Nanobody variants against a MoaF-like domain-containing protein

The target is a MoaF-like domain-containing protein from Glycomyces: MSDFAFAGKVFEIRLDNGVVFRNTYGPGGDKLRYEMIDGATEGGSGTVDLYVGEVAEGVYLVGWNEESGTAVTQVMDFNTKRITAFFSLDEDGGRTGEVHDGTFQEVI

The starting nanobody, numbered sequentially rather than by an antibody scheme, is: QLQLVESGGGLVQAGGSMRLSCAASGTFFIFLMGWHRQAPGKQRELVAKIVFKKIKYDDSVKGRFTISRDNTKNTVYLQMNSLKVEDTAVYYCAAKFFLDNFKEYWGQGTQVTVSS

All structures and outcomes are computed, not measured, and each effect reflects how a predicted interface is rated.

The first step changes binder Lys49, in CDR2, to His. Predicted affinity is lower, and the starting design remains the parent, the best so far. Neither version can be placed reliably on the target, so contacts offer no explanation.

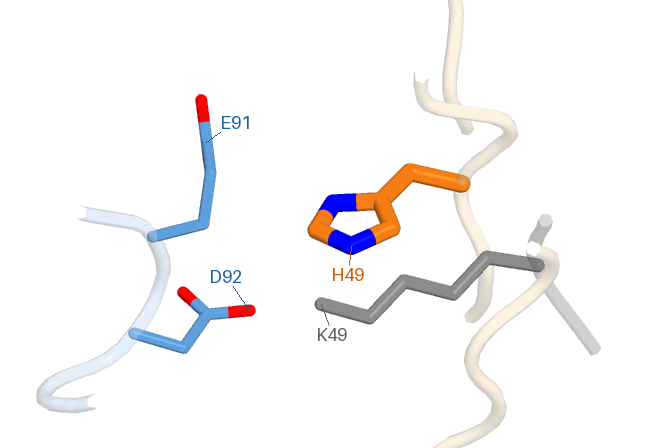
Lys49 to His, with the old side chain gray, the new one orange, and target Glu91 and Asp92 blue. These views use one predicted model apiece and draw its polar contacts as dashes; a bond that most other predictions lack is treated as absent in the text.

Changing Phe28 to Tyr, in CDR1, improves predicted binding, and the edit is carried forward. The nanobody now takes a definite position, with Tyr28 against target Ala40. The edit adds only a hydroxyl, whose role this contact does not reveal.

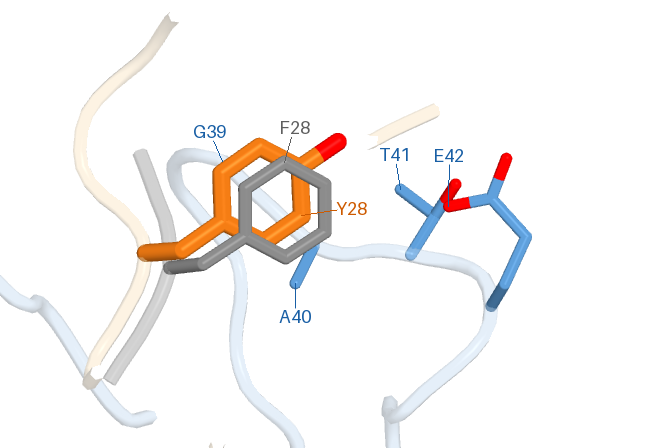
Phe28 to Tyr, with target Gly39, Ala40, Thr41 and Glu42.

The next step pairs Thr27 to Tyr in CDR1 with Phe52 to His in CDR2. The modelled interaction gets much weaker, and both are dropped. In the parent, Thr27 only grazes the target, whereas Phe52 lies across target strand residues Phe87, Leu89, Thr96, Gly97 and Glu98. The variant has no dependable placement. A smaller, more polar ring at 52 is a plausible cause, though this step cannot separate the edits.

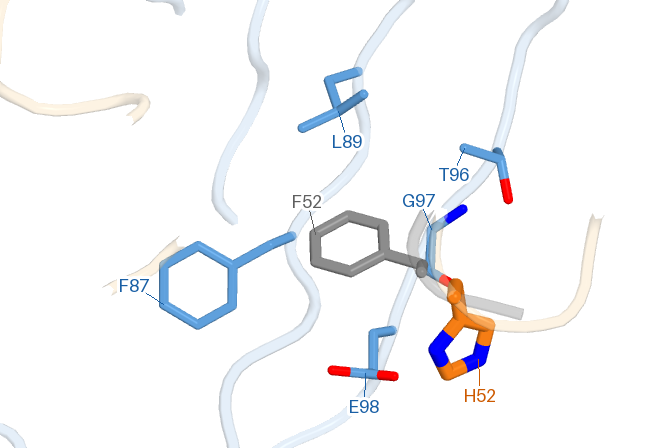
Phe52 to His, laid onto the parent's pose, with target Phe87, Leu89 and Thr96 through Glu98.

Phe98 to Tyr and Asn101 to Asp are made together in CDR3. Predicted affinity is much higher, and this variant becomes the parent. Tyr98 keeps the ring's contacts with target Thr70 and Phe87, adds Phe21, and hydrogen-bonds to Glu66, a natural partner for a phenolic hydroxyl. Asp101 gives up the asparagine's contact with target Ser68 and hydrogen bond to Thr70, while binder Lys96 now meets target Glu91. The contacts point toward Tyr98, but the result belongs to the pair.

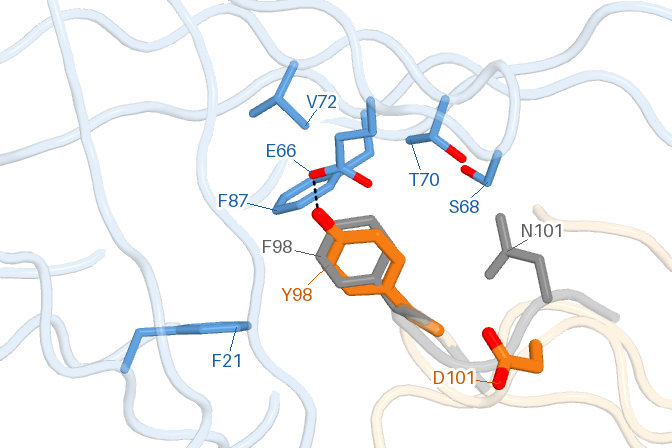
Phe98 to Tyr and Asn101 to Asp, with target Phe21, Glu66, Ser68, Thr70 and Phe87.

Returning Asp101 to Asn leaves predicted binding essentially unchanged, so the parent keeps Asp101. Neither residue holds a steady contact here, although nearby contacts shift. This variant retains only Tyr98 from the previous pair, which suggests that the tyrosine supplies the gain.

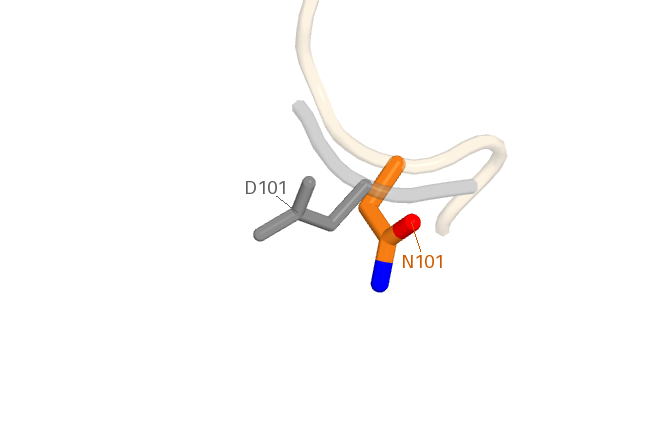
Asp101 to Asn, with no target residue near enough to draw.

With Tyr28 to Phe in CDR1 and Phe102 to Asn in CDR3, predicted affinity stays about level, and the parent stands. The ring at 28 rests on target Ala40 instead of Thr41. Asn102 loses the phenylalanine's contact with target Ser68, at no evident net cost.

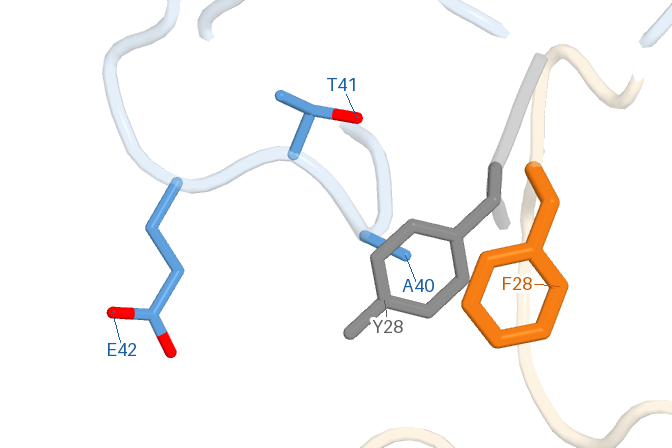
Tyr28 to Phe, one edit of the pair, with target Ala40, Thr41 and Glu42.

Tyr28 to Phe alone makes no appreciable difference to the calculation, and Tyr28 stays. Phe28 touches both Ala40 and Thr41 of the target. The hydroxyl that helps the starting design thus seems dispensable in this parent, perhaps because Tyr98 now helps hold the nanobody in place.

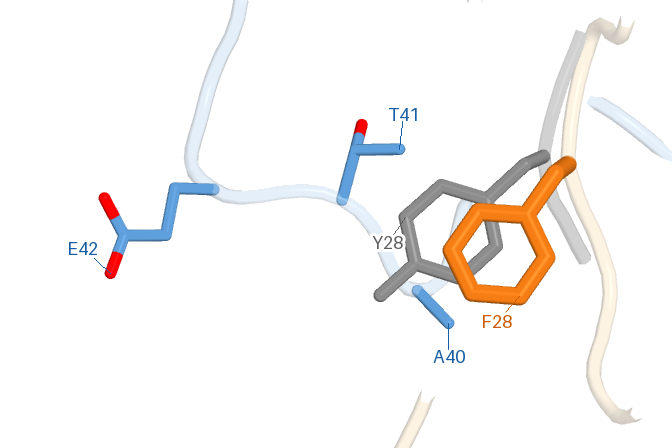
Tyr28 to Phe, with target Ala40, Thr41 and Glu42.

Lys49 to Thr, in CDR2, is strongly disfavored by the calculation and is discarded. The parent's lysine forms a salt bridge with target Asp92, while the variant has no well-defined position. Threonine is short and neutral, and histidine is also shorter than lysine and mostly uncharged, so both results suggest a need for a positive charge with long reach.

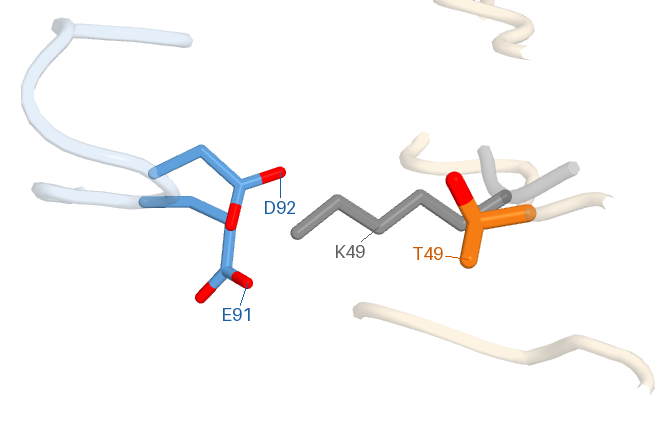
Lys49 to Thr, with target Glu91 and Asp92.

Another step combines Phe29 to Val in CDR1 with Asp100 to Pro in CDR3. Predicted binding is sharply reduced, and neither is kept. In the parent, Phe29 sits against target Val19, Phe87 and His100, and Asp100 merely brushes target Glu42. The variant's placement is uncertain. Valine may be too small to cover the ring's patch, proline may distort the loop, or both.

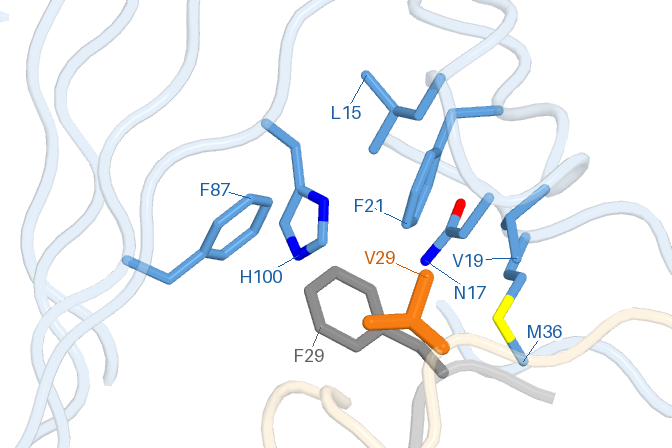
Phe29 to Val, with target residues including Val19, Phe87 and His100.

Changing Phe97 to Ile, in CDR3, makes the modelled interaction stronger, and Ile97 joins the parent. Neither side chain contacts the target consistently, and binder Lys96 loses its packing against target Glu91, so the contacts do not explain the gain. An effect on the loop's shape is one possibility.

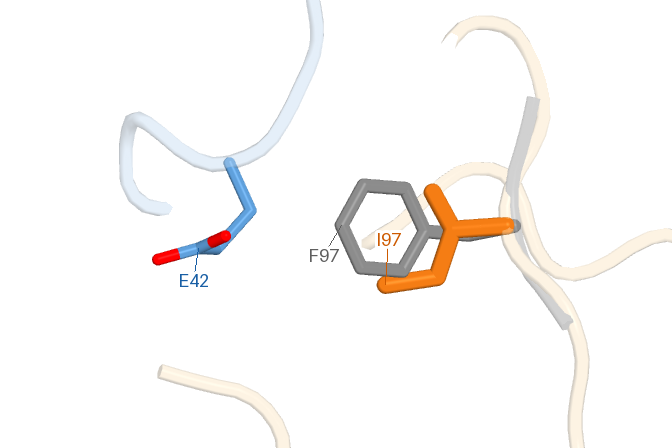
Phe97 to Ile, with target Glu42.

Leu32 to Ile in CDR1, together with Phe102 to Arg in CDR3, gives lower predicted affinity, and the parent is retained. Both old residues lean on target Glu91. Ile32 still does, but Arg102 finds no lasting partner despite its complementary charge. Either the altered branching at 32 or the arginine could be responsible.

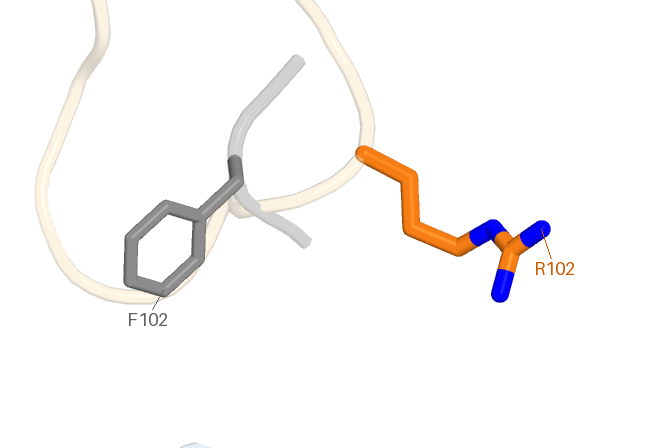
Phe102 to Arg, with the old binder laid onto the new pose and no target residue near enough to draw.

Tyr28 to Met reduces predicted binding and is set aside. Both side chains touch target Ala40, so no lost partner explains the result. Since phenylalanine is tolerated at this CDR1 position in an earlier parent, a flat ring may suit the target loop better than a flexible chain.

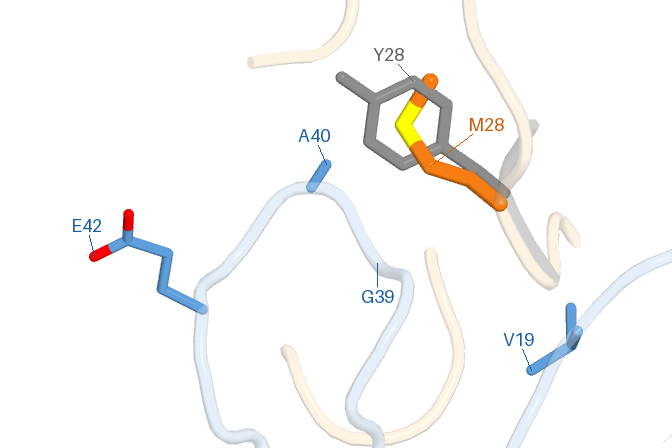
Tyr28 to Met, with target Val19, Gly39, Ala40 and Glu42.

Phe52 to His is next made alone. Predicted affinity is much lower, and Phe52 stays. Histidine keeps target Gly97 and Glu98 but loses Phe87, Leu89 and Thr96. Its CDR2 neighbors also let go of target Thr96: Val51 loses a backbone hydrogen bond and Lys54 its contact. The hydrophobic phenyl ring appears to seat this whole stretch, and its replacement could by itself account for the earlier drop alongside Thr27 to Tyr.

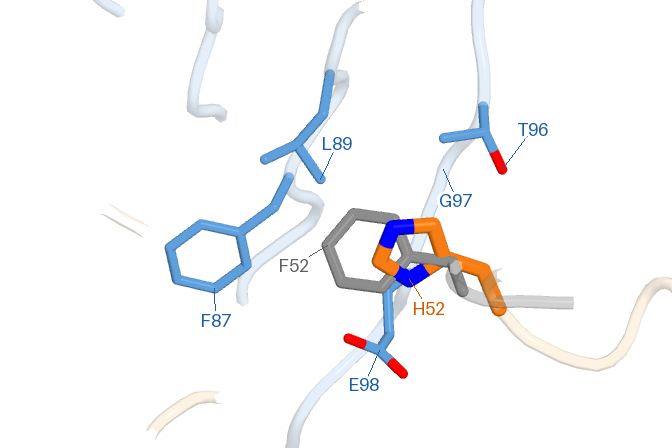
Phe52 to His, with target Phe87, Leu89, Thr96, Gly97 and Glu98.

After Leu32 to Lys and Phe102 to Tyr, the modelled interaction is about as strong as before, and the parent does not change. Lys32 forms salt bridges with target Glu91 and Asp92, and other CDR1 residues gain contacts. However, binder Lys49 loses its bridge to Glu91, and Tyr102 lacks the old ring's contact there. The two lysines may compete for one acidic patch, so that gains and losses cancel.

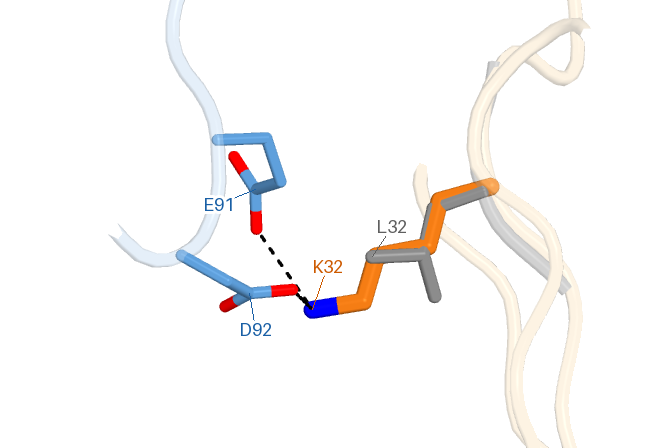
Leu32 to Lys, with target Glu91 and Asp92.

Glu104 to Met, in CDR3, leaves predicted binding about the same and is not adopted. Neither residue engages the target steadily, which probably explains the tolerance. A new contact between binder Tyr28 and target Gly39 brings no clear benefit.

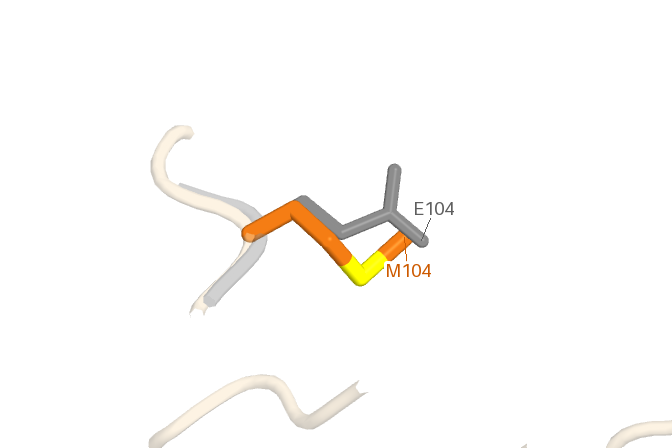
Glu104 to Met, with no target residue near enough to draw.

Leu99 to Asp, also in CDR3, is disfavored by the calculation, and the leucine remains. Leu99 nestles against target Tyr34, Met36 and Gly44, whereas aspartate only skims Glu42, Gly43 and Gly44. A short carboxylate likely forfeits hydrophobic contact and may be repelled by Glu42. Added contacts from binder Phe29 and Phe102 do not compensate.

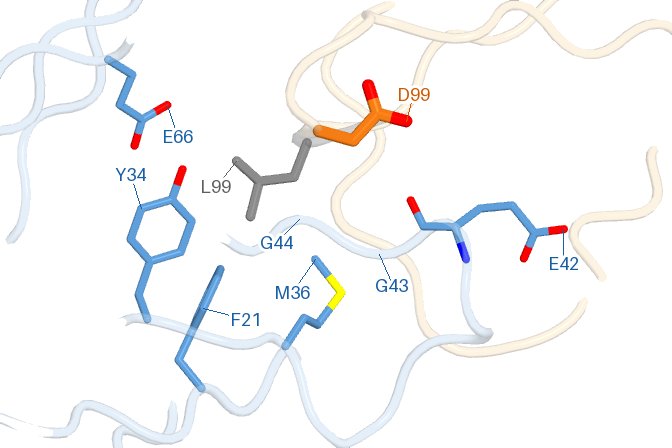
Leu99 to Asp, with target Tyr34, Met36 and Glu42 through Gly44.

With Phe52 to Lys, in CDR2, the modelled interaction gets far weaker, and the edit is rejected. The variant cannot be positioned with confidence. Although target Glu98 borders the site, a flexible cation apparently cannot replace a ring lying on target Phe87 and Leu89, in line with the histidine result.

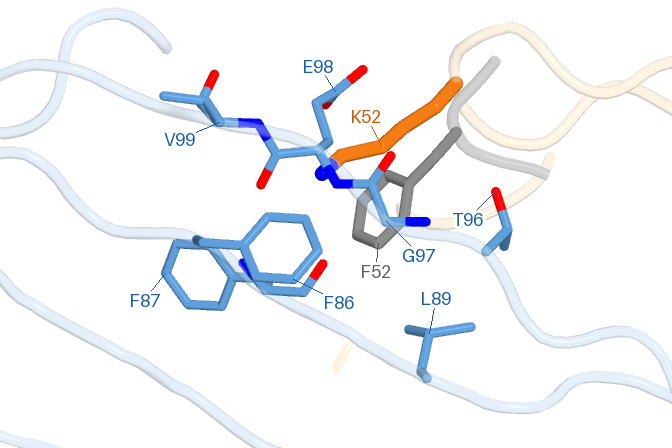
Phe52 to Lys, laid onto the parent's pose, with target Phe87, Leu89 and Thr96 through Glu98.

The best design of the series carries Phe28 to Tyr, Phe97 to Ile, Phe98 to Tyr and Asn101 to Asp, and its predicted affinity is much higher than that of the start. Its sequence is: QLQLVESGGGLVQAGGSMRLSCAASGTYFIFLMGWHRQAPGKQRELVAKIVFKKIKYDDSVKGRFTISRDNTKNTVYLQMNSLKVEDTAVYYCAAKIYLDDFKEYWGQGTQVTVSS

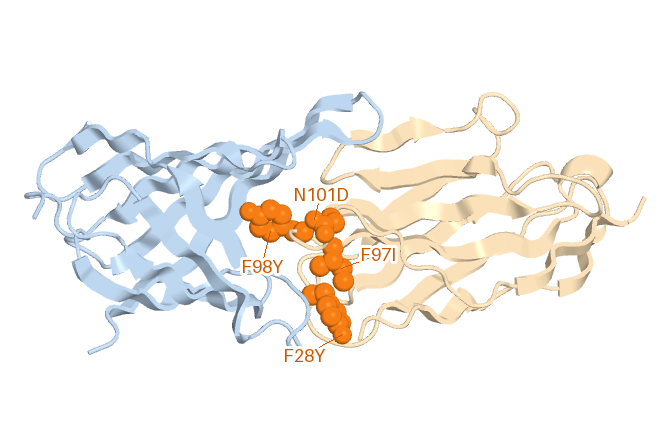
The final complex, with the target pale blue, the binder pale orange, and side chains that differ from the start as orange spheres.

Against this target, the predictions favor a binder that gathers aromatic rings around target Phe87: Phe52 across the neighboring strand residues, Tyr98 with a hydroxyl for target Glu66, and probably Phe29, which is changed only in a pair. They also favor the long, positive Lys49 beside target Glu91 and Asp92, the hydrophobic Leu99 on target Tyr34 and Met36, and an aromatic residue at binder position 28. Isoleucine is preferred to phenylalanine at 97, for no reason visible in the contacts, while positions 101 and 104 tolerate the alternatives tried. The calculations argue against polar or charged replacements at 52, shorter neutral residues at 49, an acid at 99 and methionine at 28, and they give no sign that extra salt bridges to the already engaged acidic patch help.